# Reading a minibinder interface, one variant at a time

Our starting design is a 64-residue minibinder whose two helices lie against a probable nicotinate-nucleotide adenylyltransferase from Prevotellaceae. Every complex here is a computer model, and every binding outcome is a prediction rather than a measurement.

Target sequence: MVQKTQQTPNSPSSLKESPLISIPSNEEGGLSVGIFGGSFDPIHKGHIALAKAFLTEKELDEVWFMVSPQNPFKVNQRLLDDHLRLEMVRQAILDEPHFKASDYEFHLSKPSYTWNTLQHLKHDFPRNTFTLLVGGDNWQAFNHWYHAEDIINHYNIVVYPRHNHLTTPSQLPNHVSILQTPLIDISSTVIRQRVRQGESITELVPPRIEDLILQYYK

Starting design: MTKEDVVEIFDEDMVNIEVHYKREMEDLISEGFGTKEIIIELAEIMLKSYKLAIEHFIEQLEKL

A model of the two together, with the target as the first chain:
Amino acid sequence: MVQKTQQTPNSPSSLKESPLISIPSNEEGGLSVGIFGGSFDPIHKGHIALAKAFLTEKELDEVWFMVSPQNPFKVNQRLLDDHLRLEMVRQAILDEPHFKASDYEFHLSKPSYTWNTLQHLKHDFPRNTFTLLVGGDNWQAFNHWYHAEDIINHYNIVVYPRHNHLTTPSQLPNHVSILQTPLIDISSTVIRQRVRQGESITELVPPRIEDLILQYYK
Amino acid sequence: MTKEDVVEIFDEDMVNIEVHYKREMEDLISEGFGTKEIIIELAEIMLKSYKLAIEHFIEQLEKL
């Protein structure tokens, strides 16, 4: 979950003015927002299906696709430019009224640490509640996250299954639950590989971004 | 920020670098690189990545 951002170097308060992030209305409780963090390199239909399940099962008002900036400590990381990944997310969810694309972490110190992101979000959107969506593989290393126990104690965490390991529900802390969804069989790695090999990706990606993916990952 | 915070940040940086070079190893293998090339590339990634994280760790300690 550690991420980096590229755009405007200033504090996370600059994101309060972003048209991509919903501002609370007159409701005293604000919005119930799910945070779907990831590199999205590229975003694909599996991510969309997960976000829809997350939105519905946790009765969220919105799901924010929080694009991970490049981590400066990951030397030679093979990751498409942060802004190109963000633009593909924007296009992929354009027709989804409850989904938002977010460059919030682009404006935070790098590397991005999830605890910092959540604390800044709490400051900027004090009436919102935030629920974090975490892949099963990332959950296995969660105890090494900066302020891991504080995250669990102050935020709901939803874990979704990943191919290599499954989380059992009987050993979960309070505030941690398992998303009831089939294992995702779509991966960004396979998509990048198919593009390089000239193989079709039509069934794997949202139609609106297929040509962008073919262009960016060739 | 406390000294414990700086240590926890370093812990997360170490895990993230480990995940990173494991992914690079898998990619190099799948792309058909030879064993010698993979070892050299991963050693360079690991050493440079850890050096950056250690520099960040020292920088954070100096802010205390």

On the binder's first helix, Ile9, Glu12 and Asp13 meet an aromatic patch formed by the target's Phe73, Tyr113, Trp145 and Tyr146. On the second, Leu52, Ala53 and His56 gather around the target's Phe73. Each variant is built on, and compared with, the best design so far, which we call the reference.

## 1. Position 12

The binder's Glu12 rests on the target's Tyr113 and Trp145 and hydrogen-bonds to the backbone of Tyr146. Would p.Glu12His be a step backward?

No, it is a predicted step forward, and this variant becomes the reference. His12 keeps those contacts and also packs against Tyr146. A ring probably suits these aromatic surroundings better than a carboxylate does.

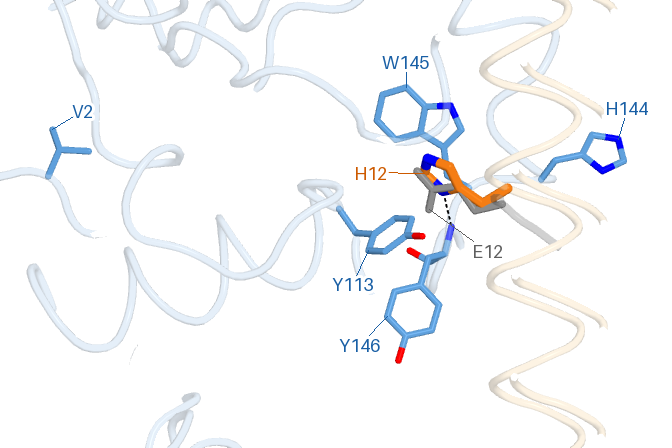
The p.Glu12His site, with the old side chain gray, the new one orange, and target residues including Tyr113, Trp145 and Tyr146 blue. These views use one predicted model apiece and draw its polar contacts as dashes; the text counts only contacts that most of the models share.

## 2. Positions 28 and 53

The binder's Leu28 touches the target's Thr189 and Gln193, and Ala53 touches its Phe73. Might a variant with p.Leu28Met and p.Ala53Val be expected to bind more poorly?

No; binding should be similar, and the reference stays. Val53 still meets Phe73, while Met28 finds no steady partner. The binder's Glu24 and Asp27 lose their salt bridges, but Asp27 picks up the target's Thr189 and Ile17 its Phe73, which may compensate.

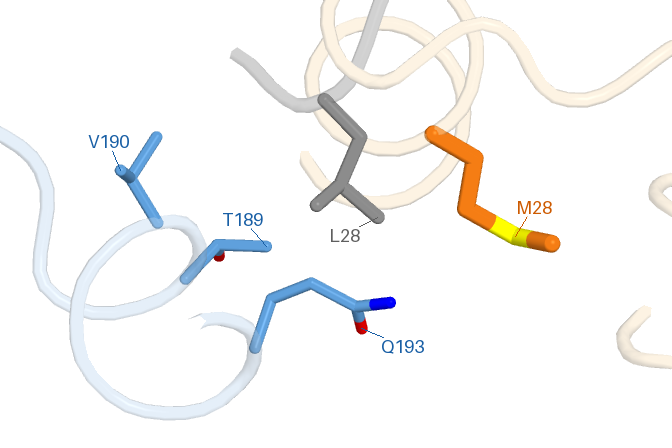
The p.Leu28Met site beside target Thr189, Val190 and Gln193.

## 3. Position 13

The binder's Asp13 lies against the target's Phe73 and Tyr113, hydrogen-bonding to the tyrosine. In which direction does p.Asp13Asn push predicted binding?

Sharply downward, with no reliable placement of the binder. Asparagine is nearly the same size but uncharged, so the site probably depends on the carboxylate, a stronger acceptor for a tyrosine hydroxyl.

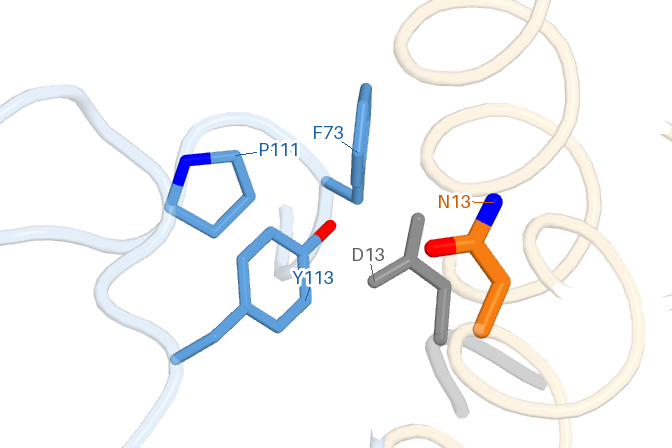
The p.Asp13Asn variant overlaid on the reference pose, near target Phe73, Pro111 and Tyr113.

## 4. Positions 23 and 56

The binder's Arg23 forms a salt bridge with the target's Asp137 while lying against the like-charged Arg162. Its His56 touches the target's Phe73. Would p.Arg23Gln with p.His56Gly set the binder back?

Yes, predicted binding worsens greatly, and the model cannot settle on a pose. Glutamine gives up the charge, while glycine removes a ring and tends to loosen helices. Either could be responsible.

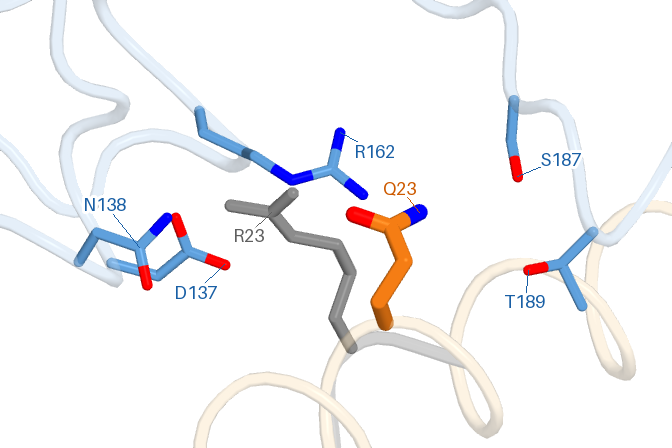
The p.Arg23Gln change superimposed on the reference pose, near target Asp137, Asn138 and Arg162.

## 5. Positions 23 and 28

The binder's Arg23 pairs with the target's Asp137, and Leu28 leans on its Thr189 and Gln193. Should we expect poorer binding from p.Arg23Leu with p.Leu28Ile?

Yes, much poorer binding is expected, and no dependable pose emerges. Leucine cannot form the salt bridge, a plausible cause, although the branching of isoleucine close to the backbone may also fit badly.

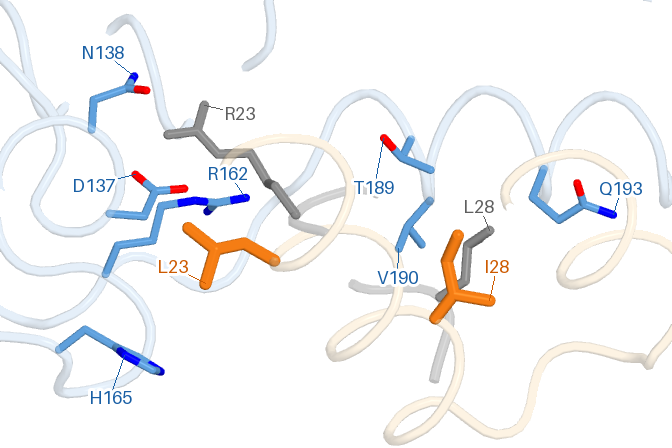
The p.Arg23Leu and p.Leu28Ile changes on the reference pose, near target Asp137, Arg162, Thr189 and Gln193.

## 6. Positions 9 and 20

The binder's Ile9 nestles against the target's Tyr113 and Tyr146, and His20 touches its Lys74. Which way do p.Ile9Phe and p.His20Met move predicted binding?

Far downward, leaving the binder's position uncertain. A rigid phenyl ring may crowd the tyrosines, but we cannot separate that from the change at position 20.

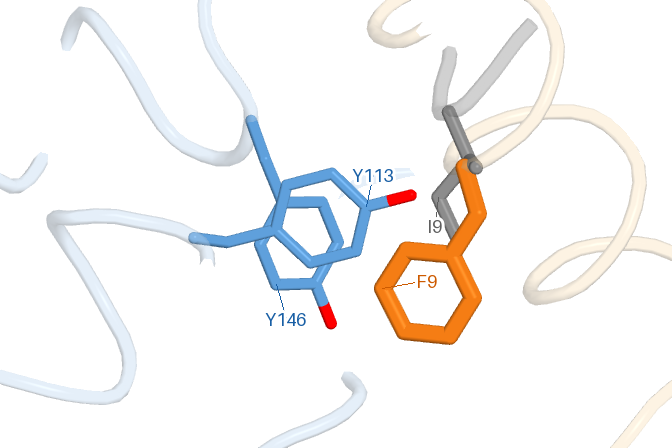
The p.Ile9Phe site with target Tyr113 and Tyr146.

## 7. Position 27

The binder's Asp27 forms a salt bridge with the target's Arg162 and hydrogen-bonds to its His163 and Ser187. Would p.Asp27Leu be a step backward?

Yes, a large one in the prediction. Leu27 meets the target's Arg78 instead, and the binder's Arg23 and Glu24 slip off the target's Arg162 and Thr189. Variant 2 tolerates losing the salt bridge, so the likelier problem is having no polar group here at all.

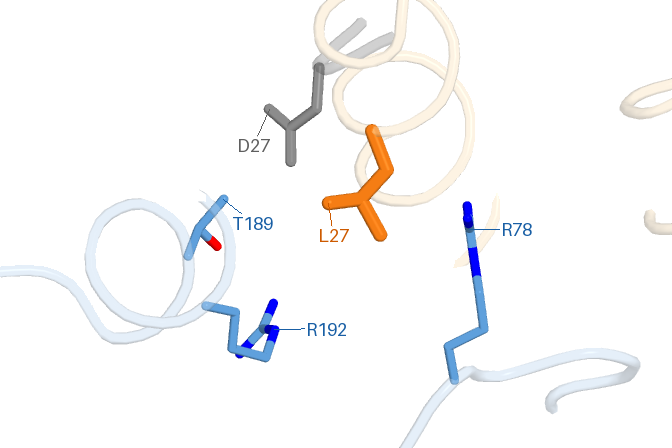
The p.Asp27Leu site, with the reference binder overlaid on the new pose, near target Arg78, Thr189 and Arg192.

## 8. Position 24

The binder's Glu24 rests on the target's Thr189 and pairs with its Arg192. Might the p.Glu24Asp variant be expected to bind more poorly?

Yes, far poorer binding is expected, with no trustworthy pose. Aspartate keeps the charge but has less reach and favors helices less. Lost contacts alone do not explain the drop, since variant 2 sheds the same ones without penalty.

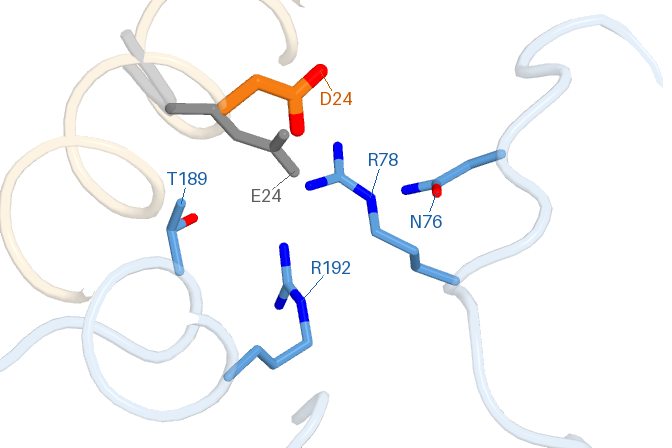
The p.Glu24Asp variant placed on the reference pose, near target Arg78, Thr189 and Arg192.

## 9. Positions 19 and 23

The binder's Val19 covers the target's Asp137 and Asn138, next to the salt bridge from Arg23. In which direction do p.Val19Gln and p.Arg23Glu push predicted binding?

Plainly downward. Neither new residue holds a steady contact, and the binder's Glu24 and Asp27 lose their salt bridges. Glu23 may be repelled by Asp137, though the contacts do not explain why this pair costs less than the earlier pairs with an uncharged residue there.

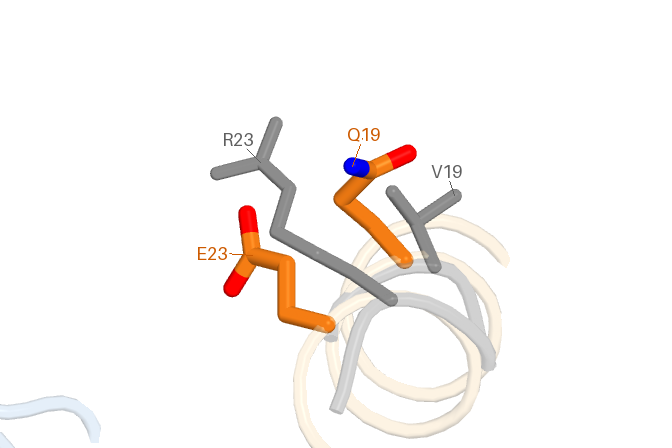
The p.Val19Gln and p.Arg23Glu sites, with the reference binder on the new pose and no target residue near enough to draw.

## 10. Position 15

The binder's Val15 touches the target's His144. Would p.Val15Ala cost the binder ground?

No, the prediction is more like standing still, and we keep the reference. Ala15 still reaches His144, and the binder's His12 gains a backbone hydrogen bond to that residue. A methyl group seems sufficient here.

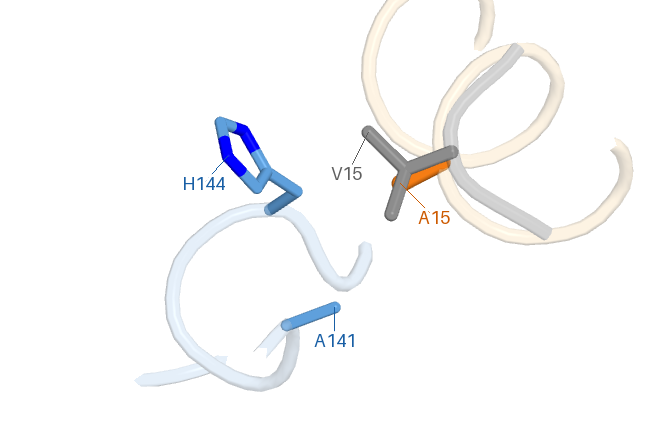
The p.Val15Ala site beside target Ala141 and His144.

## 11. Positions 21 and 23

The binder's Tyr21 only grazes the target's Lys74, Val75 and Asn76, whereas Arg23 engages its Asp137. Is a variant with p.Tyr21His and p.Arg23Ser expected to bind less well?

Yes, it should bind far less well, and its placement is unresolved. Short, neutral serine cannot replace the salt bridge, making it the natural suspect, but Tyr21 could also support the binder's own fold.

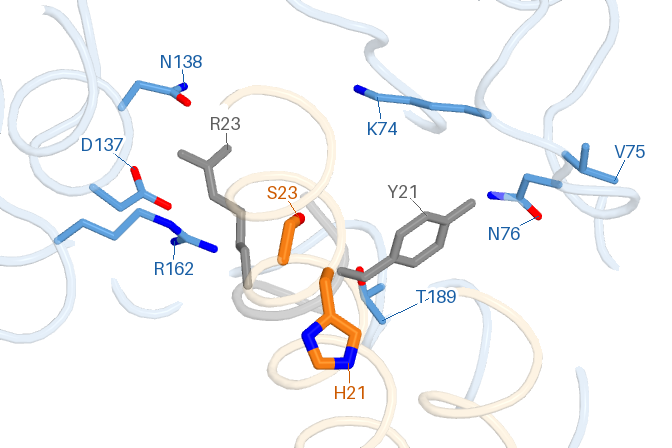
The p.Tyr21His and p.Arg23Ser changes on the reference pose, near target Lys74, Val75, Asp137 and Arg162.

## 12. Position 5

In the reference, the binder's Asp5 just brushes the target's Tyr146. Where does p.Asp5Gly send predicted binding?

Nowhere; it stays about level, and the reference stands. Gly5 makes no lasting contact, but there was apparently little to lose at this edge of the interface.

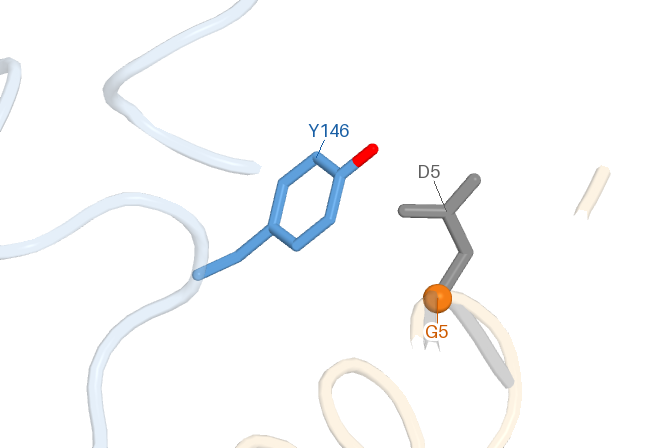
The p.Asp5Gly site beside target Tyr146.

## 13. Positions 9, 28 and 33

The binder's Ile9 meets the target's Tyr113 and Tyr146, and Leu28 its Thr189 and Gln193. Phe33, in the binder's loop, lies across the target's Val190, Gln193, Arg194, Gln197 and Glu199. Would p.Ile9Lys, p.Leu28Trp and p.Phe33Ser together be a step backward?

Yes, predicted binding falls steeply, and the binder sits differently. Lys9 has no steady partner, Trp28 makes only glancing contacts, and Ser33 hydrogen-bonds to the target's Thr189. Disrupting nonpolar packing at both ends of the interface probably matters, though no single mutation can be blamed.

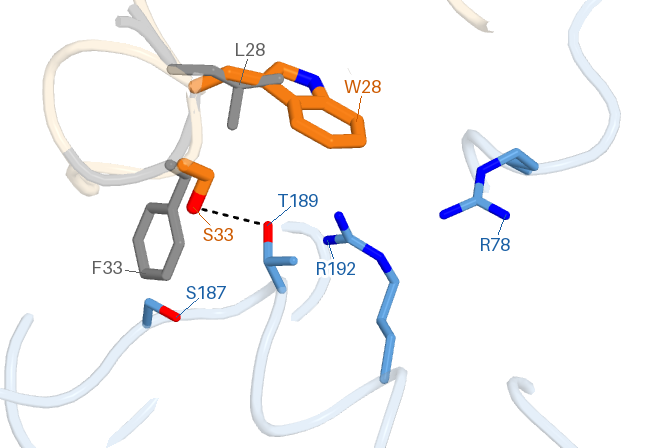
The p.Leu28Trp and p.Phe33Ser sites, with the reference binder on the new pose, near target Arg78, Thr189 and Arg192.

## 14. Positions 13 and 21

The binder's Asp13 hydrogen-bonds to the target's Tyr113, and Tyr21 skims its loop around Val75. Might p.Asp13Thr with p.Tyr21Asp be expected to weaken binding?

Yes, much weaker binding is expected, without a convincing pose. This agrees with the need for a carboxylate at position 13 inferred from variant 3, although Asp21 may add harm of its own.

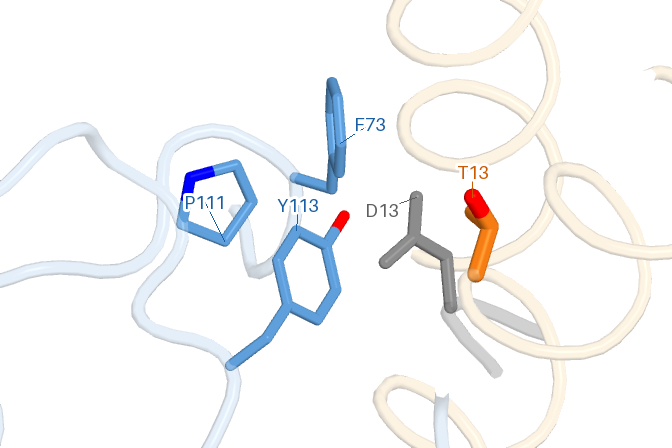
The p.Asp13Thr change overlaid on the reference pose, near target Phe73, Pro111 and Tyr113.

## 15. Position 20

The binder's His20 lies against the target's Lys74. In which direction does p.His20Asp push predicted binding?

Neither way to speak of, so the reference is unchanged. Asp20 forms a salt bridge with Lys74, but such pairs often bring little when water competes for both charges, which may be the case here.

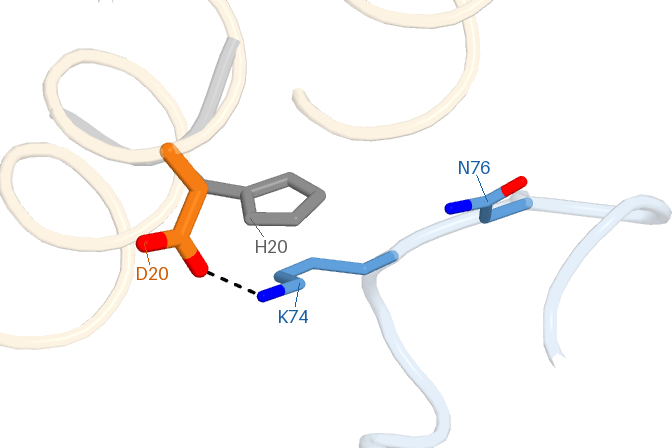
The p.His20Asp site with target Lys74 and Asn76.

## 16. Positions 11, 23 and 52

The binder's Asp11 hydrogen-bonds to the target's His144, Arg23 pairs with its Asp137, and Leu52 covers its Phe73 and Val75. Would p.Asp11Pro, p.Arg23Leu and p.Leu52Met set the binder back?

Yes, predicted binding is far worse, and no clear pose is found. Proline may distort the first helix, and leucine again removes the charge at position 23. We learn little about Met52 in such company.

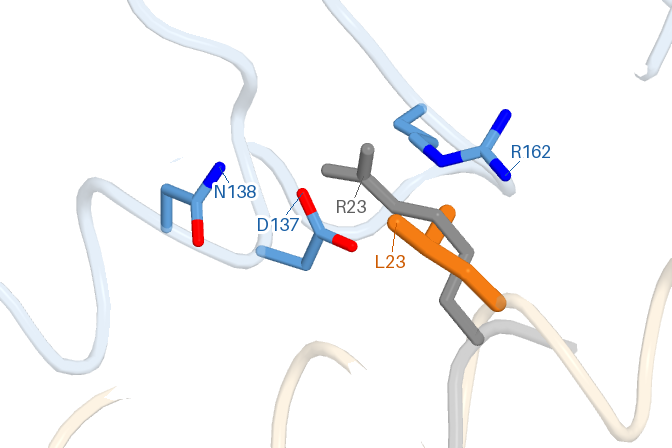
The p.Arg23Leu change superimposed on the reference pose, near target Asp137, Asn138 and Arg162.

## 17. Positions 16 and 30

The binder's Asn16 sits at the fringe of the target's Asn71 and Lys74, and Ser30 scarcely reaches its His163. Might a variant with p.Asn16Met and p.Ser30Val be expected to bind more poorly?

No; it should bind better, and it becomes the reference. Met16 packs against the target's Trp145, while Val30 has no steady contact. A flexible nonpolar chain meeting the indole ring is an attractive explanation, but neither mutation is tested alone.

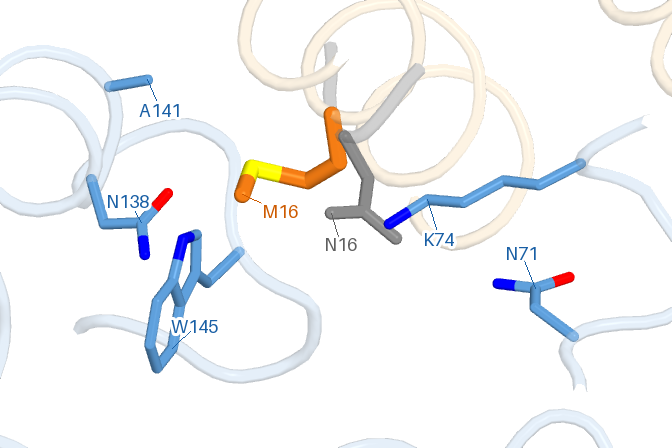
The p.Asn16Met site among target Asn71, Lys74, Asn138 and Trp145.

## 18. Positions 9, 44 and 56

The binder's Ile9 rests on the target's Tyr113 and Tyr146, His56 touches its Phe73, and Glu44 has no regular partner. Which way do p.Ile9Met, p.Glu44Asp and p.His56Tyr move predicted binding?

Upward, and all three are kept. Met9 holds both tyrosines, Tyr56 spans the target's Phe73 and Pro111, and Asp44 stays clear. The binder's Asp5 also engages the target's Tyr146, and Met16 reaches its Asn138. Fuller packing around the aromatic patch may explain the gain, though the credit cannot be divided.

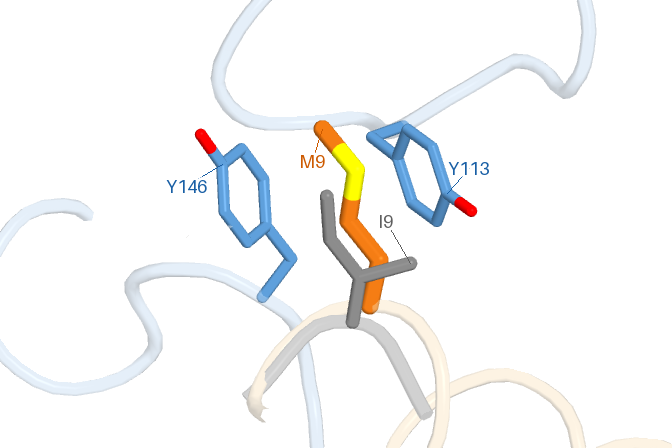
The p.Ile9Met site with target Tyr113 and Tyr146.

## What this target wants from a binder

Variant 18 is the best design overall, with a confidently modeled interface and far better predicted binding than the start. It carries p.Ile9Met, p.Glu12His, p.Asn16Met, p.Ser30Val, p.Glu44Asp and p.His56Tyr.

Final design: MTKEDVVEMFDHDMVMIEVHYKREMEDLIVEGFGTKEIIIELADIMLKSYKLAIEYFIEQLEKL

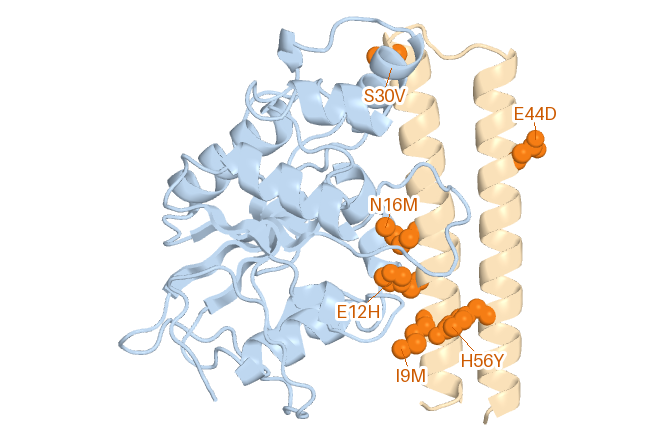
The whole final complex, with the target pale blue, the binder pale orange, and side chains that differ from the start as orange spheres.

Against the target's aromatic patch, the predictions favor rings and flexible nonpolar chains: His12 on the binder, and probably Met9, Met16 and Tyr56, which arrive alongside other mutations. They also favor keeping the binder's Asp13 as a charged partner for the target's Tyr113.

Farther along the first helix, they favor the binder's Arg23 facing the target's Asp137, the full length of Glu24 facing its Arg192, and a polar Asp27 by its Arg162 and Ser187. The case for Arg23 rests on combined mutations, but every variant lacking it is predicted to bind worse. The binder's Phe33 also looks worth keeping against the target helix around Gln193.

Binder positions 5, 15 and 20 accept glycine, alanine and aspartate, respectively, with little predicted change. The predictions argue against neutralizing Asp13, shortening Glu24 or making position 27 nonpolar and, less certainly, against phenylalanine or lysine at position 9 and proline or glycine at positions 11 and 56, respectively.